A binder for this site on a VapC family toxin, from a type II toxin-antitoxin system of the PVC group, faces a problem of mixed chemistry. Nonpolar side chains on the target's strands and loops lie among exposed backbone groups, with basic and acidic residues on the flanking helices. A helical partner has to cover the nonpolar surface while accommodating these polar groups.

Target sequence: MGTGVVLDTSYLITLANPARENHDIARRYWRHFMDSQTPVFLPTIVVSEFYVRQEIPPDILRCCVVLPFNWDDARKAAELGFDQLKSKTESRDALKDDVKIIAQAAVCGAGYLITDDVRTMYLSAEALRTAGKVQFAAIKLEGGFDRAAFEKGQGCFNGLLDETEAEGDV

Starting design, a 68-residue minibinder: SEILRENGYDPERRRRYFDNMKENMVELAGGELSPEEFEEFLALARRMFRAYVDSEEDIDALIEEFLQ

The two are predicted to dock like this:
């Protein structure tokens, strides 16, 4: 049973760019991962997509376990058969890259994948989980920080002290 | 490595993650890791192994094995 979290490109963009709508939510999740010692996995597919824009901040990168995309990740992506979930009139290229990231998350044994892309990545990953093809759960930023997503662990008394981020009481 | 197999994980893949993690930190540091940077690497490696193994004793054994 995996307990780690895989980052997709949209989450990383939102985390790195304060102007993004869900930036504060992404930071709240990041702080939680660091405080709770959650392993954070960074697929090389995500690295390649993010570097089109900018370098990954070193403070983020040094906290991540980078996942190479190897032969068994490629076979897993093919096995997931994601093309069957797409209408024949839509672009297949974006969905194929999402499936590769999903495959890396499944192969590395992570419990979660976190994304800011509800329309494609979140729905795709959840469709695959509902079909029993992946075991990890997707987390979306829309709707705010959800501590319950990580309650399965045994350390429920430490990372849940995020009072500074949950400031109703500023 | 037998610890990882008993928990259902391929040790060769986790070795690759471990080695890549160290290489990335060396690149970020611009060379050989200072003692503080090396401890930071070990902390990251321990965090990774917590995804796969339940006991700190097993994590200690994996770290020792993988550093060889």
């Amino acid at each position: 049973m995996g307990t780690g979290v895989v980052l997709d490109t949209s989450y990383l963009i939102t985390l790195a760019n304060p102007a993004r709508e869900n930036h504060d939510i992404a930071r709240r999740y990041w702080r939680h991962f660091m405080d709770s010692q959650t392993p954070v996995f960074l697929p090389t597919i995500v690295v390649s997509e993010f570097y089109v824009r900018q370098e990954i901040p070193p403070d983020i990168l040094r906290c991540c376990v980078v996942l190479p995309f190897n032969w068994d990740d490629a076979r897993k992506a093919a096995e997931l058969g994601f093309d069957q979930l797409k209408s024949k009139t839509e672009s297949r290229d974006a969905l194929k890259d999402d499936v590769k990231i999903i495959a890396q998350a499944a192969v590395c044994g992570a419990g979660y994948l976190i994304t800011d892309d509800v329309r494609t990545m979140y729905l795709s990953a959840e469709a695959l989980r509902t079909a029993g093809k992946v075991q990890f759960a997707a987390i979306k930023l829309e709707g705010g920080f959800d501590r319950a997503a990580f309650e399965k662990g045994q350390g429920c008394f430490n990372g849940l002290l995020d009072e500074t981020e949950a400031e109703g009481d500023v | 490595s037998e610890i990882l197999r008993e928990n259902g994980y391929d040790p060769e893949r986790r070795r690759r993650y471990f080695d890549n993690m160290k290489e990335n930190m060396v690149e970020l540091a611009g060379g050989e890791l200072s003692p503080e940077e090396f401890e930071e690497f070990l902390a990251l490696a321990r965090r990774m192994f917590r995804a796969y193994v339940d006991s700190e004793e097993d994590i200690d054994a994996l770290i020792e094995e993988f550093l060889q």

All structures and effects described here are computed, and none rests on a binding measurement. Each round edits the binder and compares the variant with the reference, the best design up to that point.

Round 1 tests E40R in helix 3, and predicted binding is weaker. Binder E40 only grazes target R62, and the replacement puts a second positive charge beside that arginine. Repulsion is a plausible cause, although contacts also shift along helix 2, where binder R13 loses its salt bridge to target D73. The starting design remains the reference.

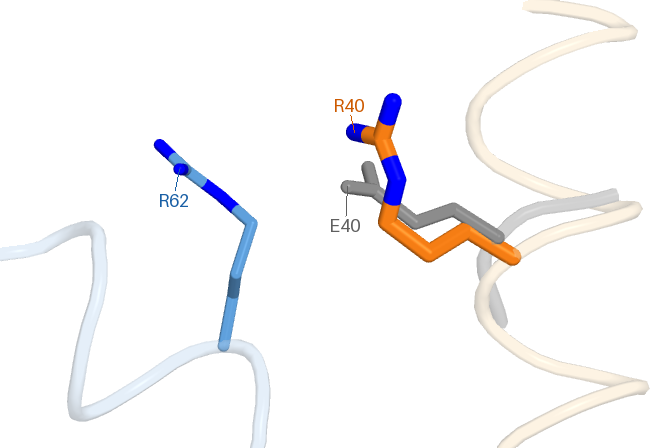
E40R is shown beside target R62, with the old side chain in gray, the new one in orange and target residues in blue. Each close-up shows one of several predicted models, with close polar atoms joined by dashes; the text follows the consensus of the predictions, so the two can differ.

In round 2, R14E in helix 2 makes the design much less likely to bind, by the model. Binder R14 donates a hydrogen bond to the backbone of target C108. The variant cannot be placed reliably on the target, so its contacts are unknown. One possible explanation is that the new negative charge is unwelcome near the acidic patch engaged by neighboring binder R13. The edit is dropped.

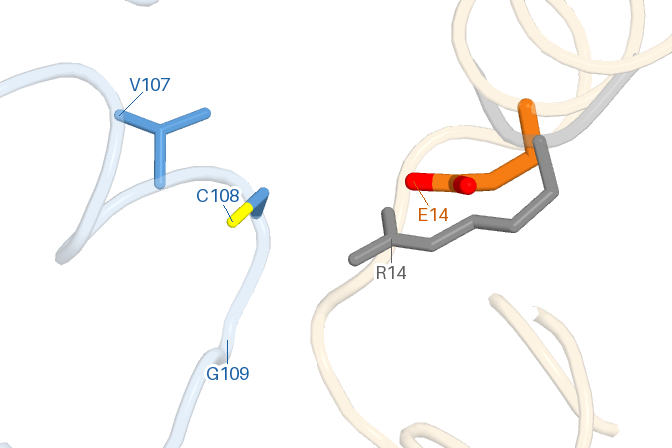
R14E is shown with target V107, C108 and G109.

Round 3 introduces M21L, also in helix 2, which is expected to reduce affinity. Binder M21 rests against target V65, whereas the leucine variant has no dependable bound arrangement. Both residues are nonpolar, so the branched leucine may simply fit less well than the flexible methionine. M21 stays.

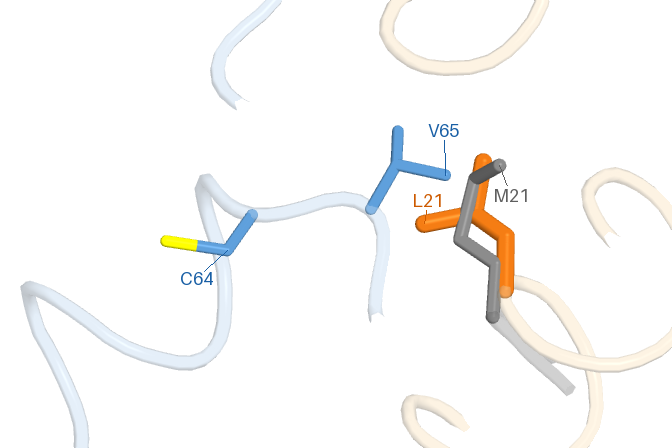
M21L is shown with target C64 and V65.

With Y17F in round 4, predicted binding is far weaker. Binder Y17, in helix 2, lies against target V65, L67, P68 and C108. Removing just its hydroxyl leaves the model unsure where the binder sits. The hydroxyl has no identified hydrogen bond, so the contacts do not explain the size of the effect. The reference is unchanged.

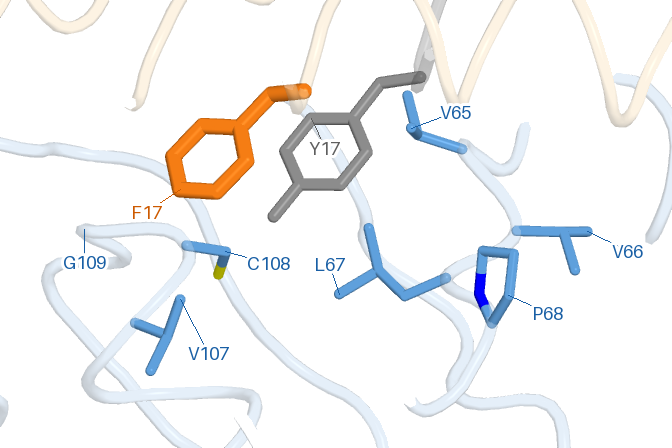
Y17F is shown with target V65 to P68 and V107 to G109.

Round 5 makes the helix 2 edit M25Q, which is expected to enhance affinity. Both side chains only brush target R62. Elsewhere, binder N20 gains a hydrogen bond to the backbone of target V66 and a contact with P68, while binder R13 loses its salt bridge to target D73. A polar amide may suit this edge position, but the cause is uncertain: the same shifts accompany the unfavorable E40R. This variant becomes the reference.

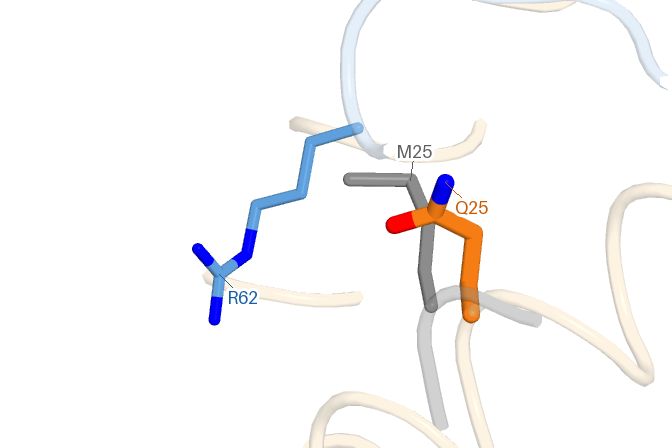
M25Q is shown next to target R62.

M48R, in round 6, leaves the design far less likely to bind, by the model. Binder M48 extends from helix 3 onto target F41 and V65, and the arginine variant finds no convincing placement. Burying a charge against these nonpolar side chains is probably costly. The methionine is retained.

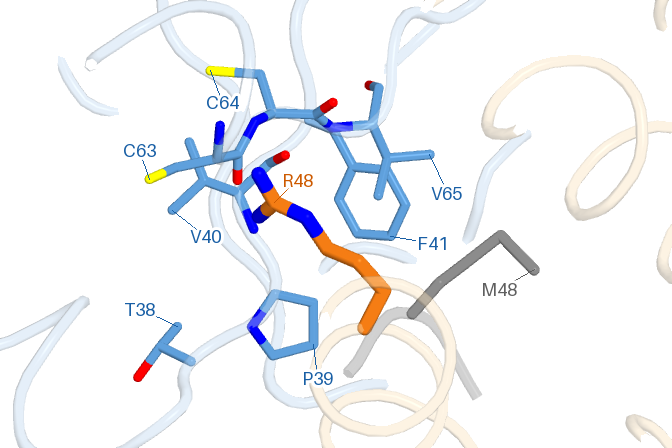
M48R, with the variant overlaid on the earlier design's pose, is shown with target T38 to F41 and C63 to V65.

Round 7 combines E6A in helix 1 with R14V in helix 2, and predicted binding is stronger. Position 6 makes no lasting contact before or after, and V14 gives up the arginine's hydrogen bond to target C108. Binder N24 now meets target V66 and binder R50 meets target Q37, while binder M21 leaves target V65. Neither edit can be credited alone. The R14 hydrogen bond is evidently dispensable here, suggesting that the trouble with R14E lies in the glutamate itself. Both edits are carried forward.

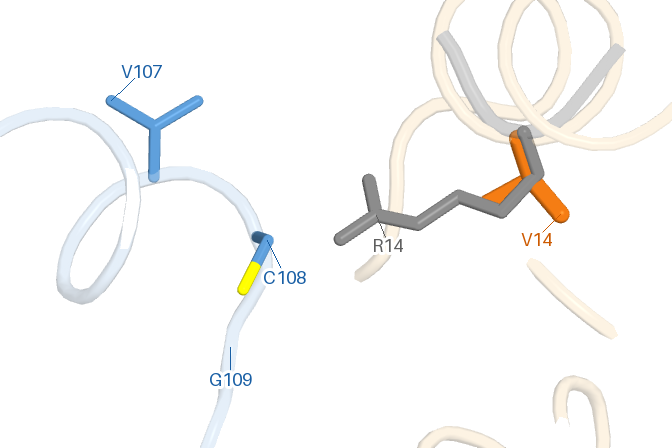
R14V is shown with target V107, C108 and G109.

In round 8, R50Q in helix 3 leaves predicted binding essentially unchanged. Binder R50 lies against target Q37, whereas glutamine only skims T3 and Q37, and binder N24 loses its contact with target V66. The positive charge at this position appears to contribute little. The reference keeps R50.

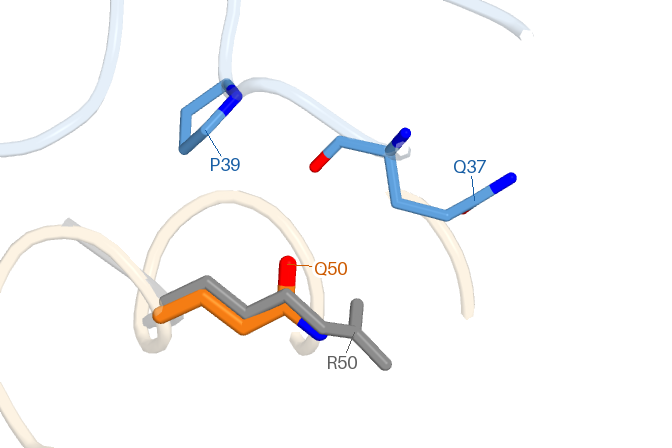
R50Q is shown with target Q37 and P39.

Round 9 tests M48V, which is expected to reduce affinity sharply. Binder M48 contacts target V65 in the reference, but the valine variant has no well-defined binding mode. Valine is nonpolar, yet shorter and less suited to a helix. Together with M48R, this suggests that the position needs both reach and an uncharged side chain. The edit is rejected.

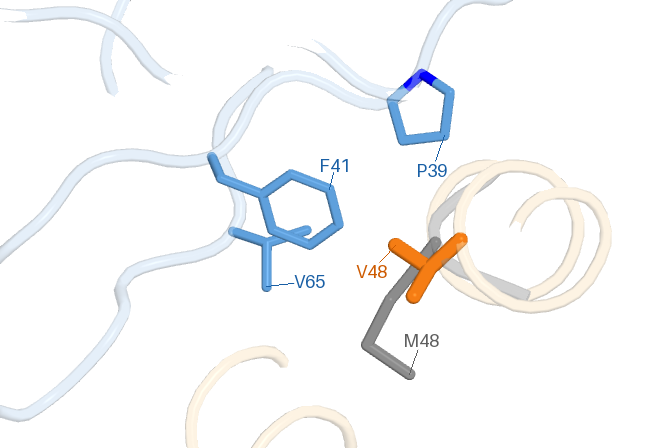
M48V is shown with target P39, F41 and V65.

After V26I in round 10, the design is more likely to bind, by the model. Neither side chain at this helix 2 position stays in touch with the target, and the only contact change is that binder N24 leaves target V66. The interface therefore does not explain the gain. Isoleucine may stabilize the binder's own fold, since it favors helices somewhat more than valine does. The reference now includes I26.

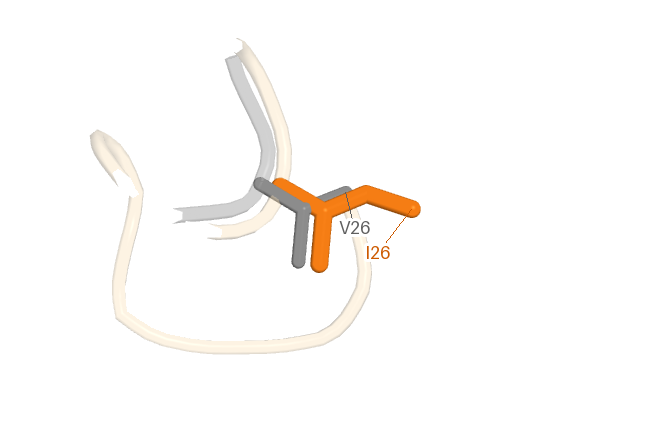
V26I is shown with no target residue close enough to be drawn.

Round 11 pairs Y17F with Q25F, and predicted binding is much weaker. Binder F17 keeps target L67 and C108 but loses P68, while F25 presses against target R62, which the glutamine only brushes. Binder M21 regains target V65, but binder L44 loses target C64 and V65. Given round 4, Y17F could account for the decline, leaving the effect of Q25F unresolved. Neither edit is kept.

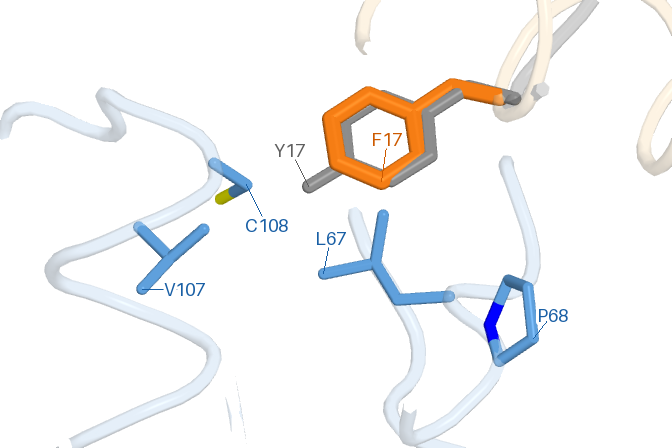
Y17F is shown with target L67, P68, V107 and C108.

In round 12, N24F in helix 2 and L44Q in helix 3 are together expected to reduce affinity greatly. Binder F24 settles against target L61 and V66, where asparagine barely reaches V66. Binder Q44 retains target C63 but loses the leucine's contacts with C64 and V65. Binder Y17 and N20 also lose target P68, and binder L28 loses target L61. The bulky ring may displace helix 2, or the polar amide may suit the nonpolar patch poorly; the pair cannot distinguish these. The reference stands.

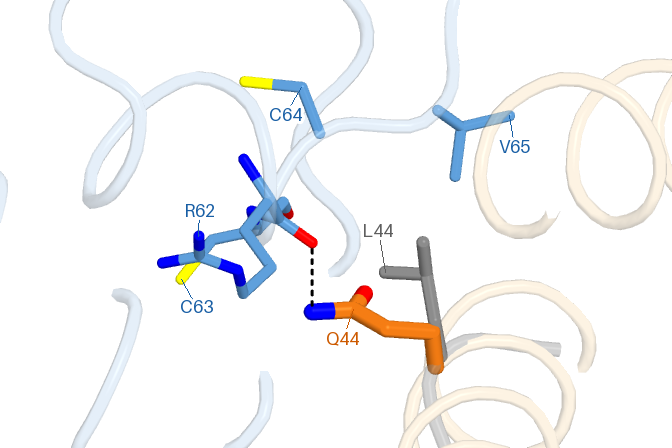
L44Q is shown with target R62, C63, C64 and V65.

Round 13 changes helix 3 with L44V and R47Y, making the design much less likely to bind, by the model. Binder V44, like Q44, reaches only target C63. Binder R47 stretches across target M34, Q37, T38 and P39, while tyrosine touches only Q37. Binder R50 also loses target Q37, although binder M21 recovers target V65. Reduced coverage by helix 3 probably matters, but the share of each edit is unknown. Both are discarded.

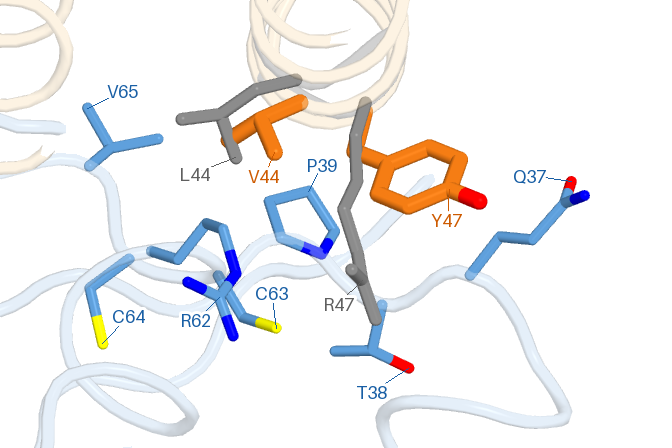
L44V and R47Y are shown with target Q37 to P39 and R62 to V65.

Round 14 applies Y17F alone to the current reference, and predicted binding is again far weaker. The binder's ring keeps target L67 and C108 and loses P68, as in round 11, while binder D10 comes near the similarly charged target D72. The hydroxyl may help seat the ring and with it helix 2. Y17 is retained.

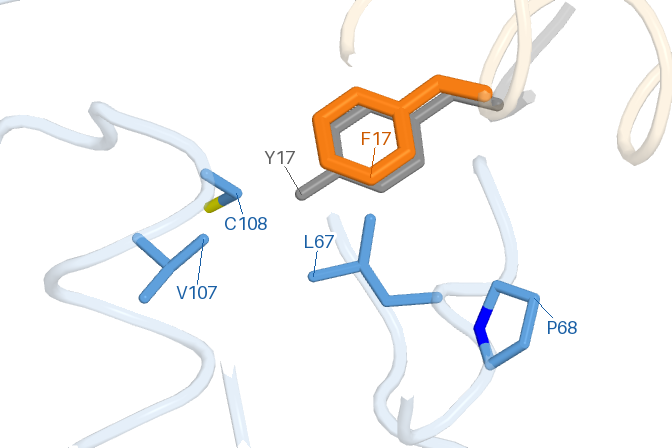
Y17F is shown among target L67, P68, V107 and C108.

Y52E in helix 3, tested in round 15, is expected to reduce affinity substantially. Binder Y52 hydrogen-bonds to the backbone of target C108, whereas glutamate forms no persistent contact. Binder R13 loses its salt bridge to target D72, binder R47 loses target M34 and binder R50 loses target Q37, though binder M21 regains target V65. The shorter carboxylate cannot replace a hydroxyl as a donor, and its substitution appears to loosen the wider interface. The edit is not adopted.

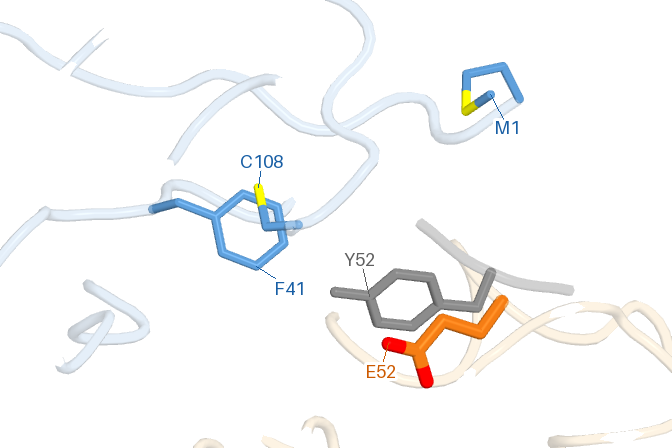
Y52E is shown with target M1, F41 and C108.

With R13F in round 16, the design is far less likely to bind, by the model. Binder R13, in helix 2, forms a salt bridge with target D72 and leans on V107. Phenylalanine makes only glancing contact with either, and a renewed contact between binder N24 and target V66 does not compensate. Arginine probably suits this spot because it offers both a charge and an aliphatic stem. R13 stays.

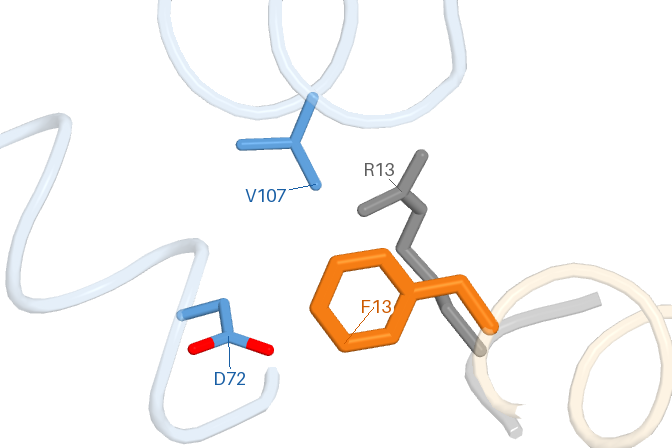
R13F is shown with target D72 and V107.

Round 17 combines N20S and L28V in helix 2, and predicted binding is weaker. Binder S20 preserves the asparagine's hydrogen bond to the backbone of target V66 and its contact with P68. Binder V28 keeps target L61 but loses R62, while binder Q25 moves against target R62 and binder N24 against target V66. The shorter side chain at 28 is a plausible cause, although neither edit is tested alone. The reference is unchanged.

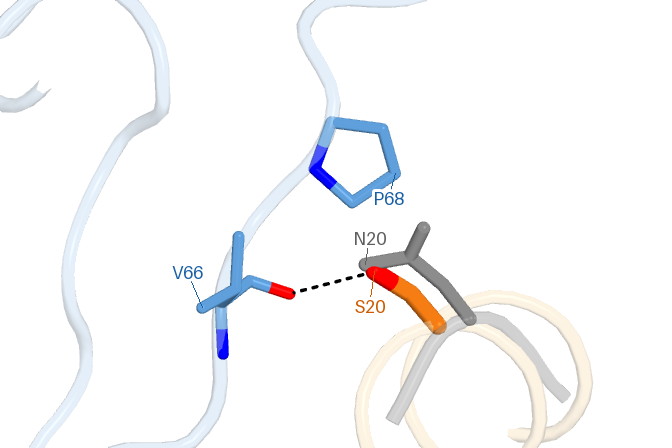
N20S is shown with target V66 and P68.

The best design overall is the reference from round 10, carrying E6A, R14V, M25Q and V26I. Its predicted binding is much stronger than that of the starting design, and the model is confident in its interface.

Final design: SEILRANGYDPERVRRYFDNMKENQIELAGGELSPEEFEEFLALARRMFRAYVDSEEDIDALIEEFLQ

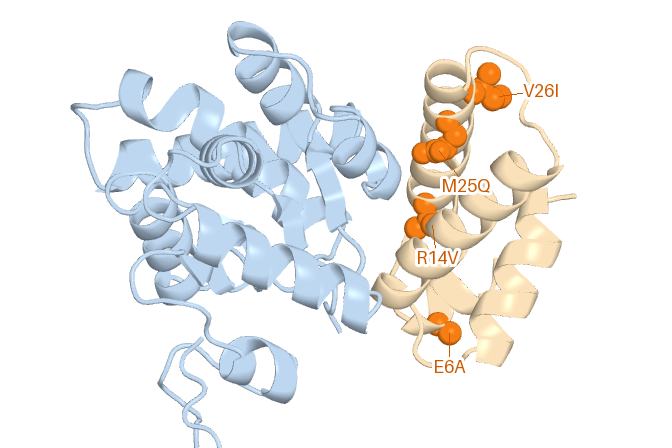
The whole final complex is shown with the target in pale blue, the binder in pale orange and side chains that differ from the start as orange spheres.

Against this target, the predictions favor preserving the main contacts of helices 2 and 3, since the gains come from positions with little or no target contact in the final design. The clearest preferences on the binder are for tyrosine at 17, against target L67, P68 and C108; a long, nonpolar methionine at 48, over target F41 and V65; a tyrosine donor at 52, for the backbone of target C108; and arginine at 13, paired with target D72. Binder L28, L44 and R47 also appear worth keeping for their reach, though that evidence comes from paired edits. Binder R16 adds a salt bridge to target D72, N20 bonds to the backbone of target V66, and the small A51 fits against target P39 and F41. Position 50 tolerates glutamine.

The predictions disfavor phenylalanine at binder positions 13 and 17, glutamate at 14 and 52, leucine at 21, a charged or short side chain at 48, and a positive charge at 40 beside target R62.